# Side-chain replacements in a minibinder against a DUF2577 domain-containing protein

The target was a DUF2577 domain-containing protein, of which the sequence used may represent a single domain.

Target sequence: MVIVKGLVLTAEGPIPVEKLEVGMLVIDRGHRARKLTKIEKVHLHQTLHFERNKNLVVAGNSVLFTVTGMRSAITLKNVKKAKEGRIQMLLDANKLQDDTMKIKKEEATGYRLFIEGGSDVMVNGYNVTDREVE

The site comprised several target strands and their neighbouring loops, and the binder was a 68-residue minibinder.

Starting design: MRFEVKKAELYEIGGDTYLHVLVEDENGDPYAFLLLQDKDEPGKFSLSVPSDFDADYILDVVYAFLAQ

Modelled complex:
Amino acid sequence: MVIVKGLVLTAEGPIPVEKLEVGMLVIDRGHRARKLTKIEKVHLHQTLHFERNKNLVVAGNSVLFTVTGMRSAITLKNVKKAKEGRIQMLLDANKLQDDTMKIKKEEATGYRLFIEGGSDVMVNGYNVTDREVE
Amino acid sequence: MRFEVKKAELYEIGGDTYLHVLVEDENGDPYAFLLLQDKDEPGKFSLSVPSDFDADYILDVVYAFLAQ
Repeated sequence: MVIVKGLVLTAEGPIPVEKLEVGMLVIDRGHRARKLTKIEKVHLHQTLHFERNKNLVVAGNSVLFTVTGMRSAITLKNVKKAKEGRIQMLLDANKLQDDTMKIKKEEATGYRLFIEGGSDVMVNGYNVTDREVE
Repeated sequence: MRFEVKKAELYEIGGDTYLHVLVEDENGDPYAFLLLQDKDEPGKFSLSVPSDFDADYILDVVYAFLAQ
């Protein structure tokens, strides 16, 4: 997963993605704390923004956990007629929140996170991954 | 699964206040939970987790830790 902006949930609490360090424990959707093993800066040409979660910015091809499963903005657009990109997001602590995803063509630096034994993180309450599952 | 609470700290996320709780299971594996603080009753928290976890048990363990 590639995060541009947001607070990543760790064992030490929420931490801005740009301040993460290798060896920190990040929290996945299963509540397991897992070791961050590598952080790679990535240049992006497309980002994903949110109408309600305004401080969360991720790579345009990011996958999010929704009430209908793990979905990417690209997959939702391709499979179903987009209704302004609106989806129901499953927040940390299982609180539901309606939001709208907006793809932006822009240049950005993101942080690709590598996690020992895991593939997802919680950022500003949303679950972000690089795996798409139906 | 049995948890020992190692740390609990309040954090504000998106206008809500959460208790961030770090625990370890019987094998020493670390887990973390966010308990939503009730807006009207600050000593009251709520937790929703997958069925793999016992939310009432976790709340009991957390409340016991906070009472120390």

Initially, the binder's third strand paired backbone to backbone with target His31 and Ala33. Its first two strands lay against the target from Leu9 to Pro14, and salt bridges reached target Glu12, Arg32 and Lys95.

All structures and binding effects described here were computed rather than measured. Each mutant was made from, and compared with, the best design so far, termed the incumbent. Replacements always refer to the binder.

## 1. P30L and S48R

Predicted binding after P30L and S48R was better than that of the starting design, and this mutant became the incumbent. On the binder's third strand, Leu30 kept the backbone hydrogen bond to target Ala33 but lost proline's packing there. In a binder loop, Ser48 had hydrogen-bonded to target Asn94, whereas Arg48 bonded through its backbone and also lay against that residue. The longer side chain may have buried more surface, although the replacements were not separated.

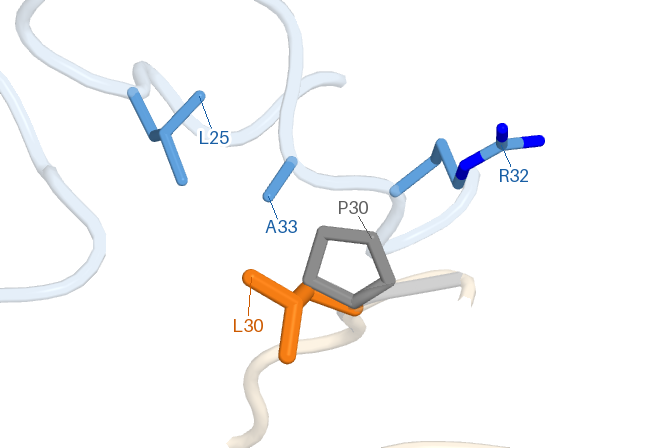
P30L beside target Leu25, Arg32 and Ala33, with the old side chain in gray, the new in orange and target residues in blue. Only one of the repeated predictions is pictured each time, with dashes for its possible hydrogen bonds; the discussion ignores those that don't recur across predictions.

## 2. K7I and R48K

For K7I with R48K, the computed change in binding was a decrease, and the incumbent stood. On the binder's first strand, Ile7 exchanged a salt bridge with target Glu12 for simple packing, plausibly a poor trade beside a carboxylate. Binder Lys48 touched target Asp92 and Asn94 without the earlier hydrogen bond, while binder His20 switched from packing to hydrogen bonding at target Ala11.

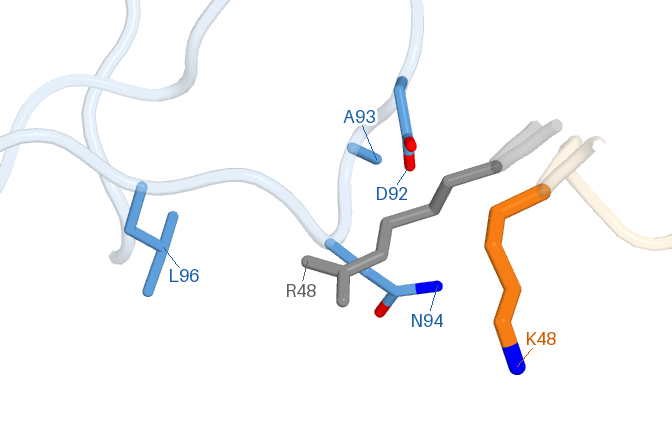
R48K with target Asp92, Ala93, Asn94 and Leu96.

## 3. D29E and L30V

The binder with D29E and L30V was expected to bind less avidly than the incumbent and was discarded. Binder Asp29 had both rested against and paired its charge with target Arg32; the longer Glu29 turned to target Arg34 instead. Binder Val30 retained the backbone bond to target Ala33 and added packing. Either the change of partner or the removal of leucine could have been responsible.

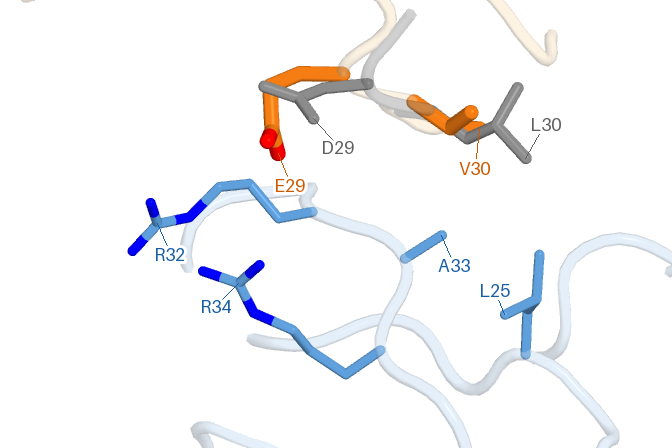
L30V and D29E near target Leu25, Arg32, Ala33 and Arg34.

## 4. Y18S

Modelling suggested that Y18S hindered recognition of the target, so tyrosine was retained. Tyr18, on the binder's second strand, only grazed target Ala93 and Lys95, and serine made no lasting contact. Binder His20 also lost its hydrogen bond to the backbone of target Thr10, suggesting that the tyrosine ring helped to position its neighbour.

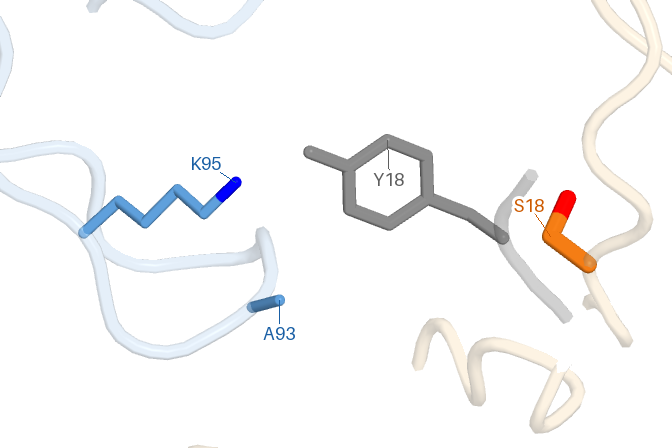
Y18S opposite target Ala93 and Lys95.

## 5. S46L

In the S46L mutant, predicted recognition was about equal to that of the incumbent, which remained in place. Binder loop residue Ser46 had no persistent target contact, and leucine merely brushed target Asn94, probably burying too little surface to matter.

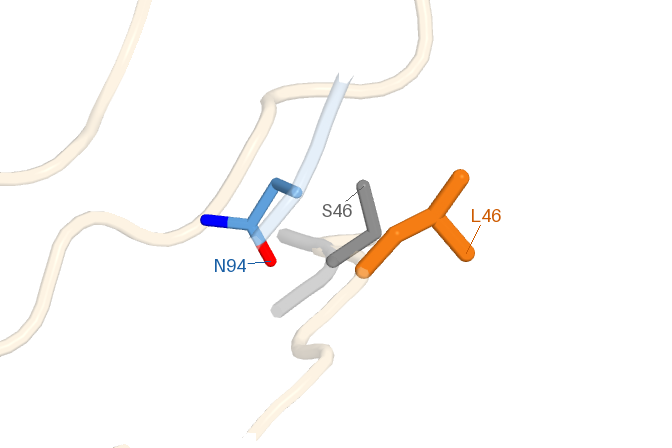
S46L and target Asn94.

## 6. D29I

With D29I, the binder was predicted to perform like the incumbent, and the replacement was not adopted. Isoleucine still lay against target Arg32 but could not form aspartate's salt bridge. Either that charge pair contributed little, or nonpolar contact with the arginine's aliphatic stem compensated for it.

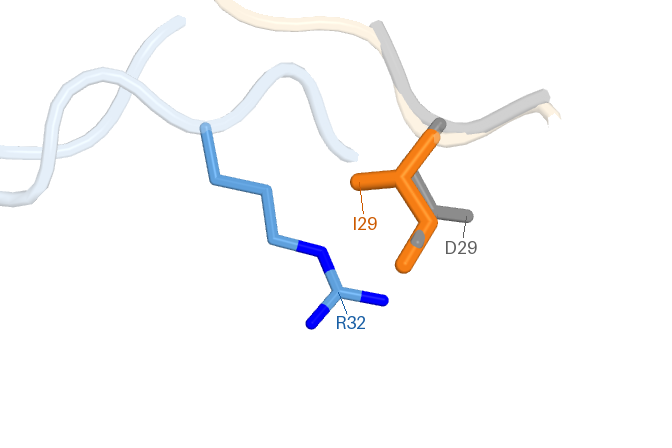
D29I alongside target Arg32.

## 7. D29E, L30P and L47I

Modelled binding after D29E, L30P and L47I was worse than that of the incumbent, and none was kept. Binder Glu29 this time preserved the packing and salt bridge with target Arg32, and binder Pro30 regained its packing against target Ala33. In the binder loop, Ile47 skimmed target Asn94, where leucine had no stable contact. These contacts did not explain the decline.

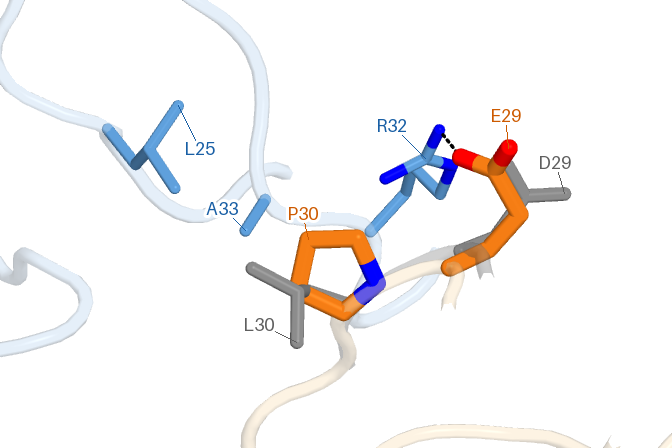
L30P and D29E with target Leu25, Arg32 and Ala33.

## 8. K7R, H20Y and D52V

K7R, H20Y and D52V together produced an increase in computed binding, giving a new incumbent. Binder Arg7 maintained the salt bridge to target Glu12. On the second strand, binder Tyr20 kept histidine's hydrogen bond to the backbone of target Thr10 but packed against Leu9 instead of Ala11 and Gly13. Binder loop position 52 had no steady contact before or after. Elsewhere, binder Ile13 reached target Met89, while binder Tyr11 lost contact with target Glu12 and Gly13. A larger ring against leucine was a plausible source of the gain, but no replacement was isolated.

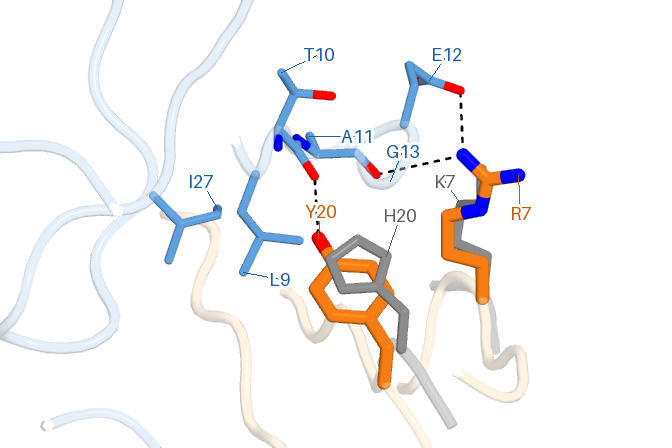
H20Y and K7R beside target Leu9 to Gly13 and Ile27.

## 9. L34I, R48K and F53I

The binder carrying L34I, R48K and F53I was expected to bind far less avidly than the incumbent and was rejected. Beforehand, binder Arg48 engaged target Asn94, binder loop residue Phe53 lay against target His31, and third-strand Leu34 of the binder had no consistent partner. The mutant could not be placed reliably on the target, so the loss of aromatic packing was only one possible cause.

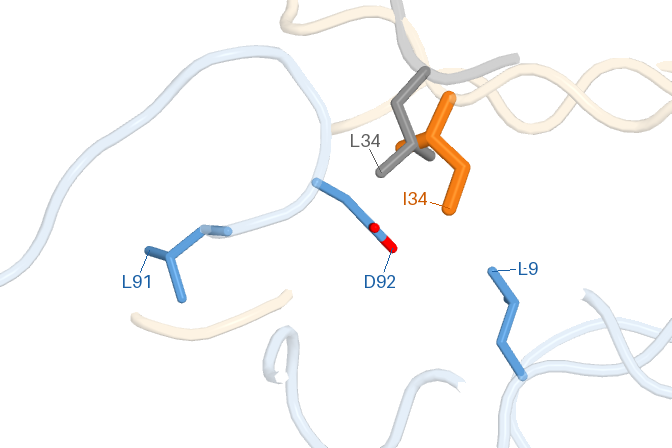
L34I with target Leu9, Leu91 and Asp92.

## 10. R7K and L30P

The model indicated that R7K with L30P greatly hindered recognition, and neither reversion was kept. Binder Lys7 still formed the salt bridge with target Glu12, and binder Pro30 held the backbone bond to target Ala33 with added packing. Binder Tyr20 gained contact with target Ala11, while binder Ile13 left target Met89. Such modest shifts did not readily account for so large a loss.

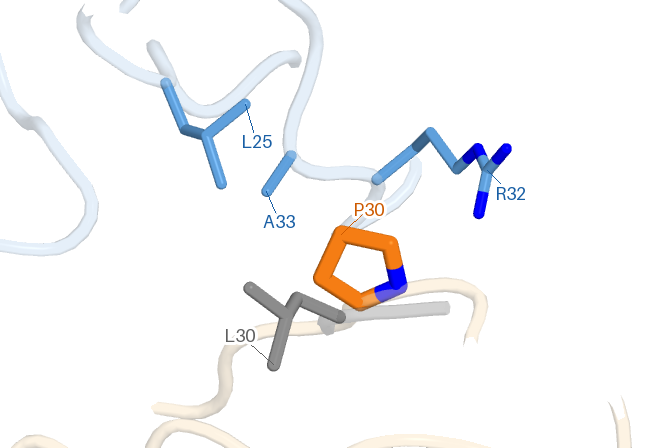
L30P near target Leu25, Arg32 and Ala33.

## 11. A32W and L34F

In the mutant combining A32W and L34F, predicted recognition was far poorer than in the incumbent, which was retained. Binder Ala32 had sat against target Ile27 while its backbone bonded to target His31; binder Leu34 had no regular contact. No dependable arrangement of the mutant complex emerged. Two bulky rings on one face of the third strand may have obstructed its pairing with the target.

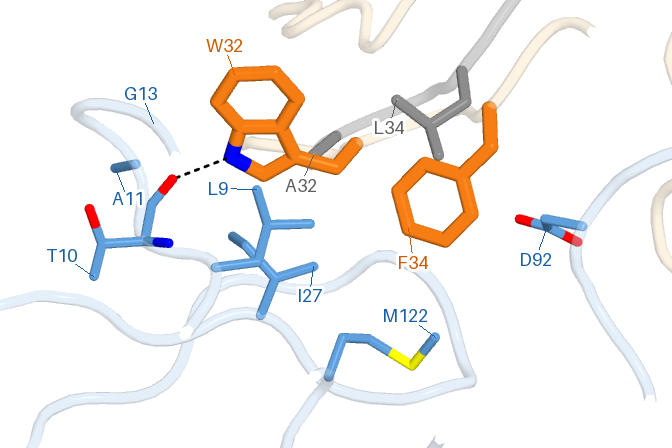
A32W and L34F among target residues including Leu9, Ile27, Asp92 and Met122.

## 12. R7K, E26D and D29E

With R7K, E26D and D29E, the binder was predicted to underperform the incumbent by a wide margin and was set aside. Binder Lys7 bonded to the backbone of target Glu12 instead of pairing with its charge, and binder Glu29 lost hold of target Arg32. Binder loop position 26 remained disengaged, and binder Ile13 parted from target Met89. Conserving every charge thus failed to conserve the contacts.

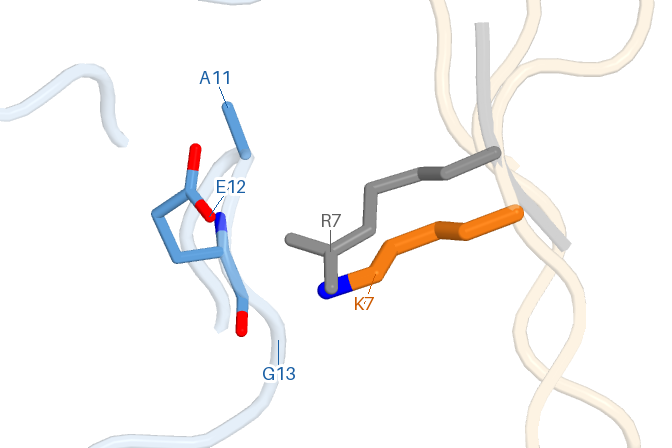
R7K beside target Ala11, Glu12 and Gly13.

## 13. Y31S and P50N

Computed binding after Y31S and P50N was far worse than that of the incumbent, and both were dropped. The binder's third-strand Tyr31 had covered target His31 and Arg32, whereas serine offered only a hydrogen bond to the arginine. Binder Asp29 also lost target Arg32, and binder Ile13 lost target Met89. Because binder loop position 50 stayed marginal, near target His31, removal of the ring seemed the likelier cause.

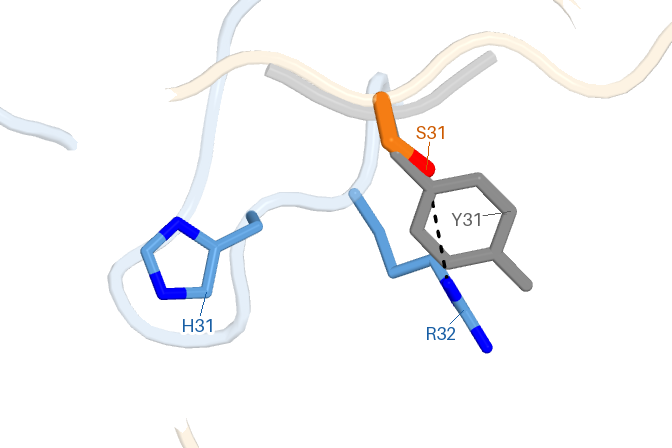
Y31S with target His31 and Arg32.

## 14. L30P

For L30P alone, the predicted change in binding was a large decrease, so leucine stayed. Proline kept the backbone bond to target Ala33 and added packing there, but packing was lost between binder Ile13 and target Met89, and between binder Arg48 and target Asn94. Proline restricts the backbone and lacks an amide hydrogen, so it may have strained the third strand and altered how the binder sat.

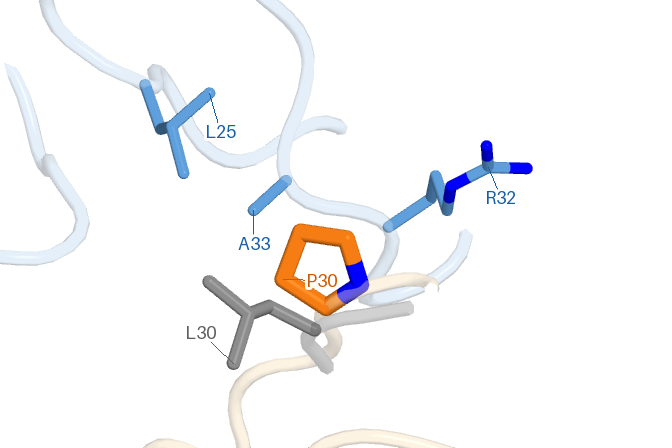
L30P opposite target Leu25, Arg32 and Ala33.

## 15. A32V

The binder with A32V was expected to bind more avidly than the incumbent and succeeded it. Like alanine, valine touched target Ile27 and hydrogen-bonded through its backbone to target His31. Being β-branched and only moderately larger, it probably suited the strand and filled nonpolar space without the crowding suspected for tryptophan.

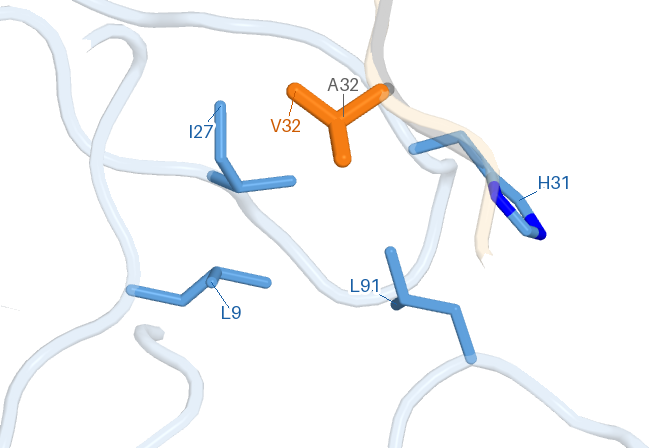
A32V among target Leu9, Ile27, His31 and Leu91.

## 16. L22F

Modelling suggested that L22F severely hindered recognition, and the incumbent was unchanged. At this second-strand position both side chains packed against target Ala11, and binder Arg7 even gained a salt bridge with target Glu12. The contacts left the loss unexplained, although the rigid ring may have fitted poorly.

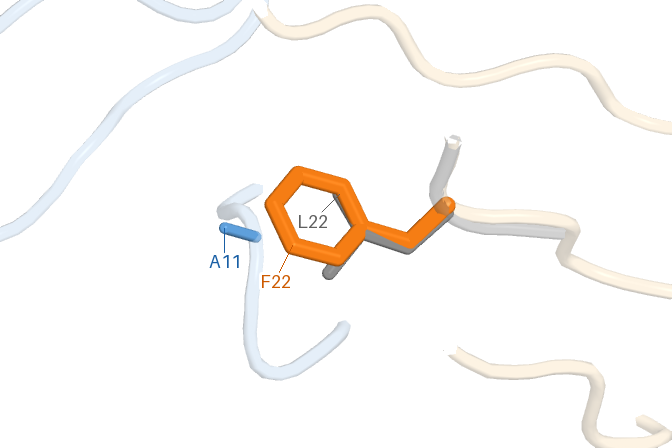
L22F beside target Ala11.

## 17. G14N

In the G14N mutant, predicted recognition was improved over the incumbent, and the replacement was carried forward. Binder loop residue Gly14 had scarcely reached target Lys95, whereas asparagine hydrogen-bonded to the backbone of target Asn124. Binder Leu34 also gained packing against target Leu9. The amide plausibly gave this loop an anchor that glycine had not supplied.

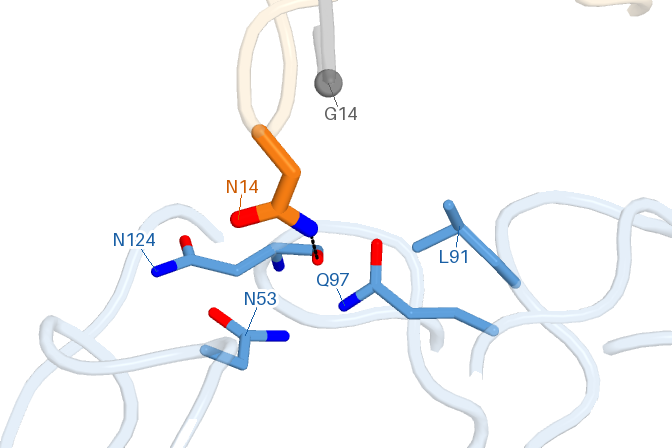
G14N with target Asn53, Leu91, Gln97 and Asn124.

## 18. D16E

With D16E, the binder was predicted to perform like the incumbent, and aspartate was retained. At this second-strand position either acid lay against target Lys95 and formed a salt bridge with it, the flexible lysine presumably accommodating the extra methylene.

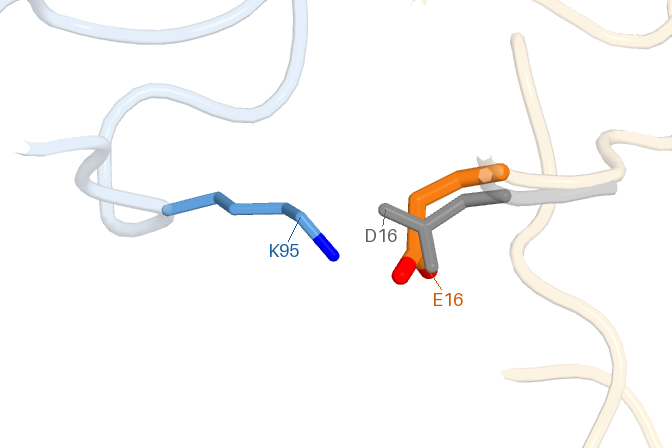
D16E alongside target Lys95.

## The resulting design and the preferences of the site

The best design overall was mutant 17, which carried K7R, G14N, H20Y, P30L, A32V, S48R and D52V. It was predicted to bind far better than the starting design, and its interface was modelled with confidence.

Final design: MRFEVKRAELYEINGDTYLYVLVEDENGDLYVFLLLQDKDEPGKFSLRVPSVFDADYILDVVYAFLAQ

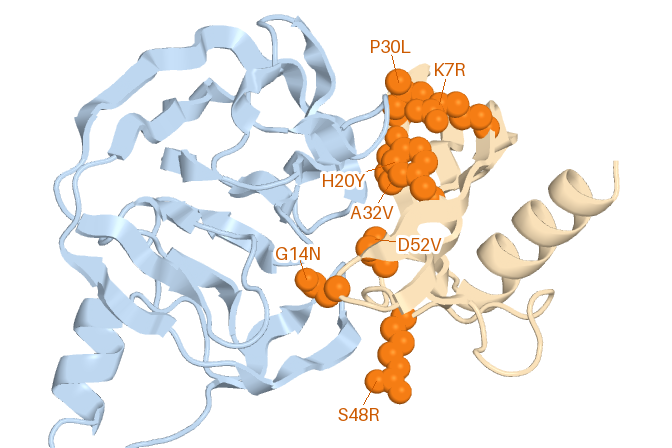
The whole final complex, with the target in pale blue, the binder in pale orange and side chains that differ from the start as orange spheres.

The predictions favored a binder whose third strand paired with target His31 and Ala33. Along that strand, they preferred leucine to proline at position 30 and valine to alanine at position 32, facing target Ile27. Binder Tyr31, Phe33 and Phe53 surrounded target His31 with aromatic rings, although their individual contributions were not tested.

Elsewhere on the binder, single replacements supported asparagine at position 14 for the backbone of target Asn124, tyrosine over serine at 18, and leucine over phenylalanine at 22, against target Ala11. Binder Arg7 near target Glu12, binder Tyr20 against target Leu9 and binder Arg48 against target Asn94 were favored only in combinations, as was the binder's noncontacting Val52. Binder position 16 accepted either acid opposite target Lys95, and position 29 accepted aspartate or isoleucine beside target Arg32.

The predictions argued most directly against proline at binder position 30 and phenylalanine at 22. On the less specific evidence of combined replacements, they also disfavored glutamate at 29, large aromatics at 32 and 34 together, and removal of the rings at 31 or 53.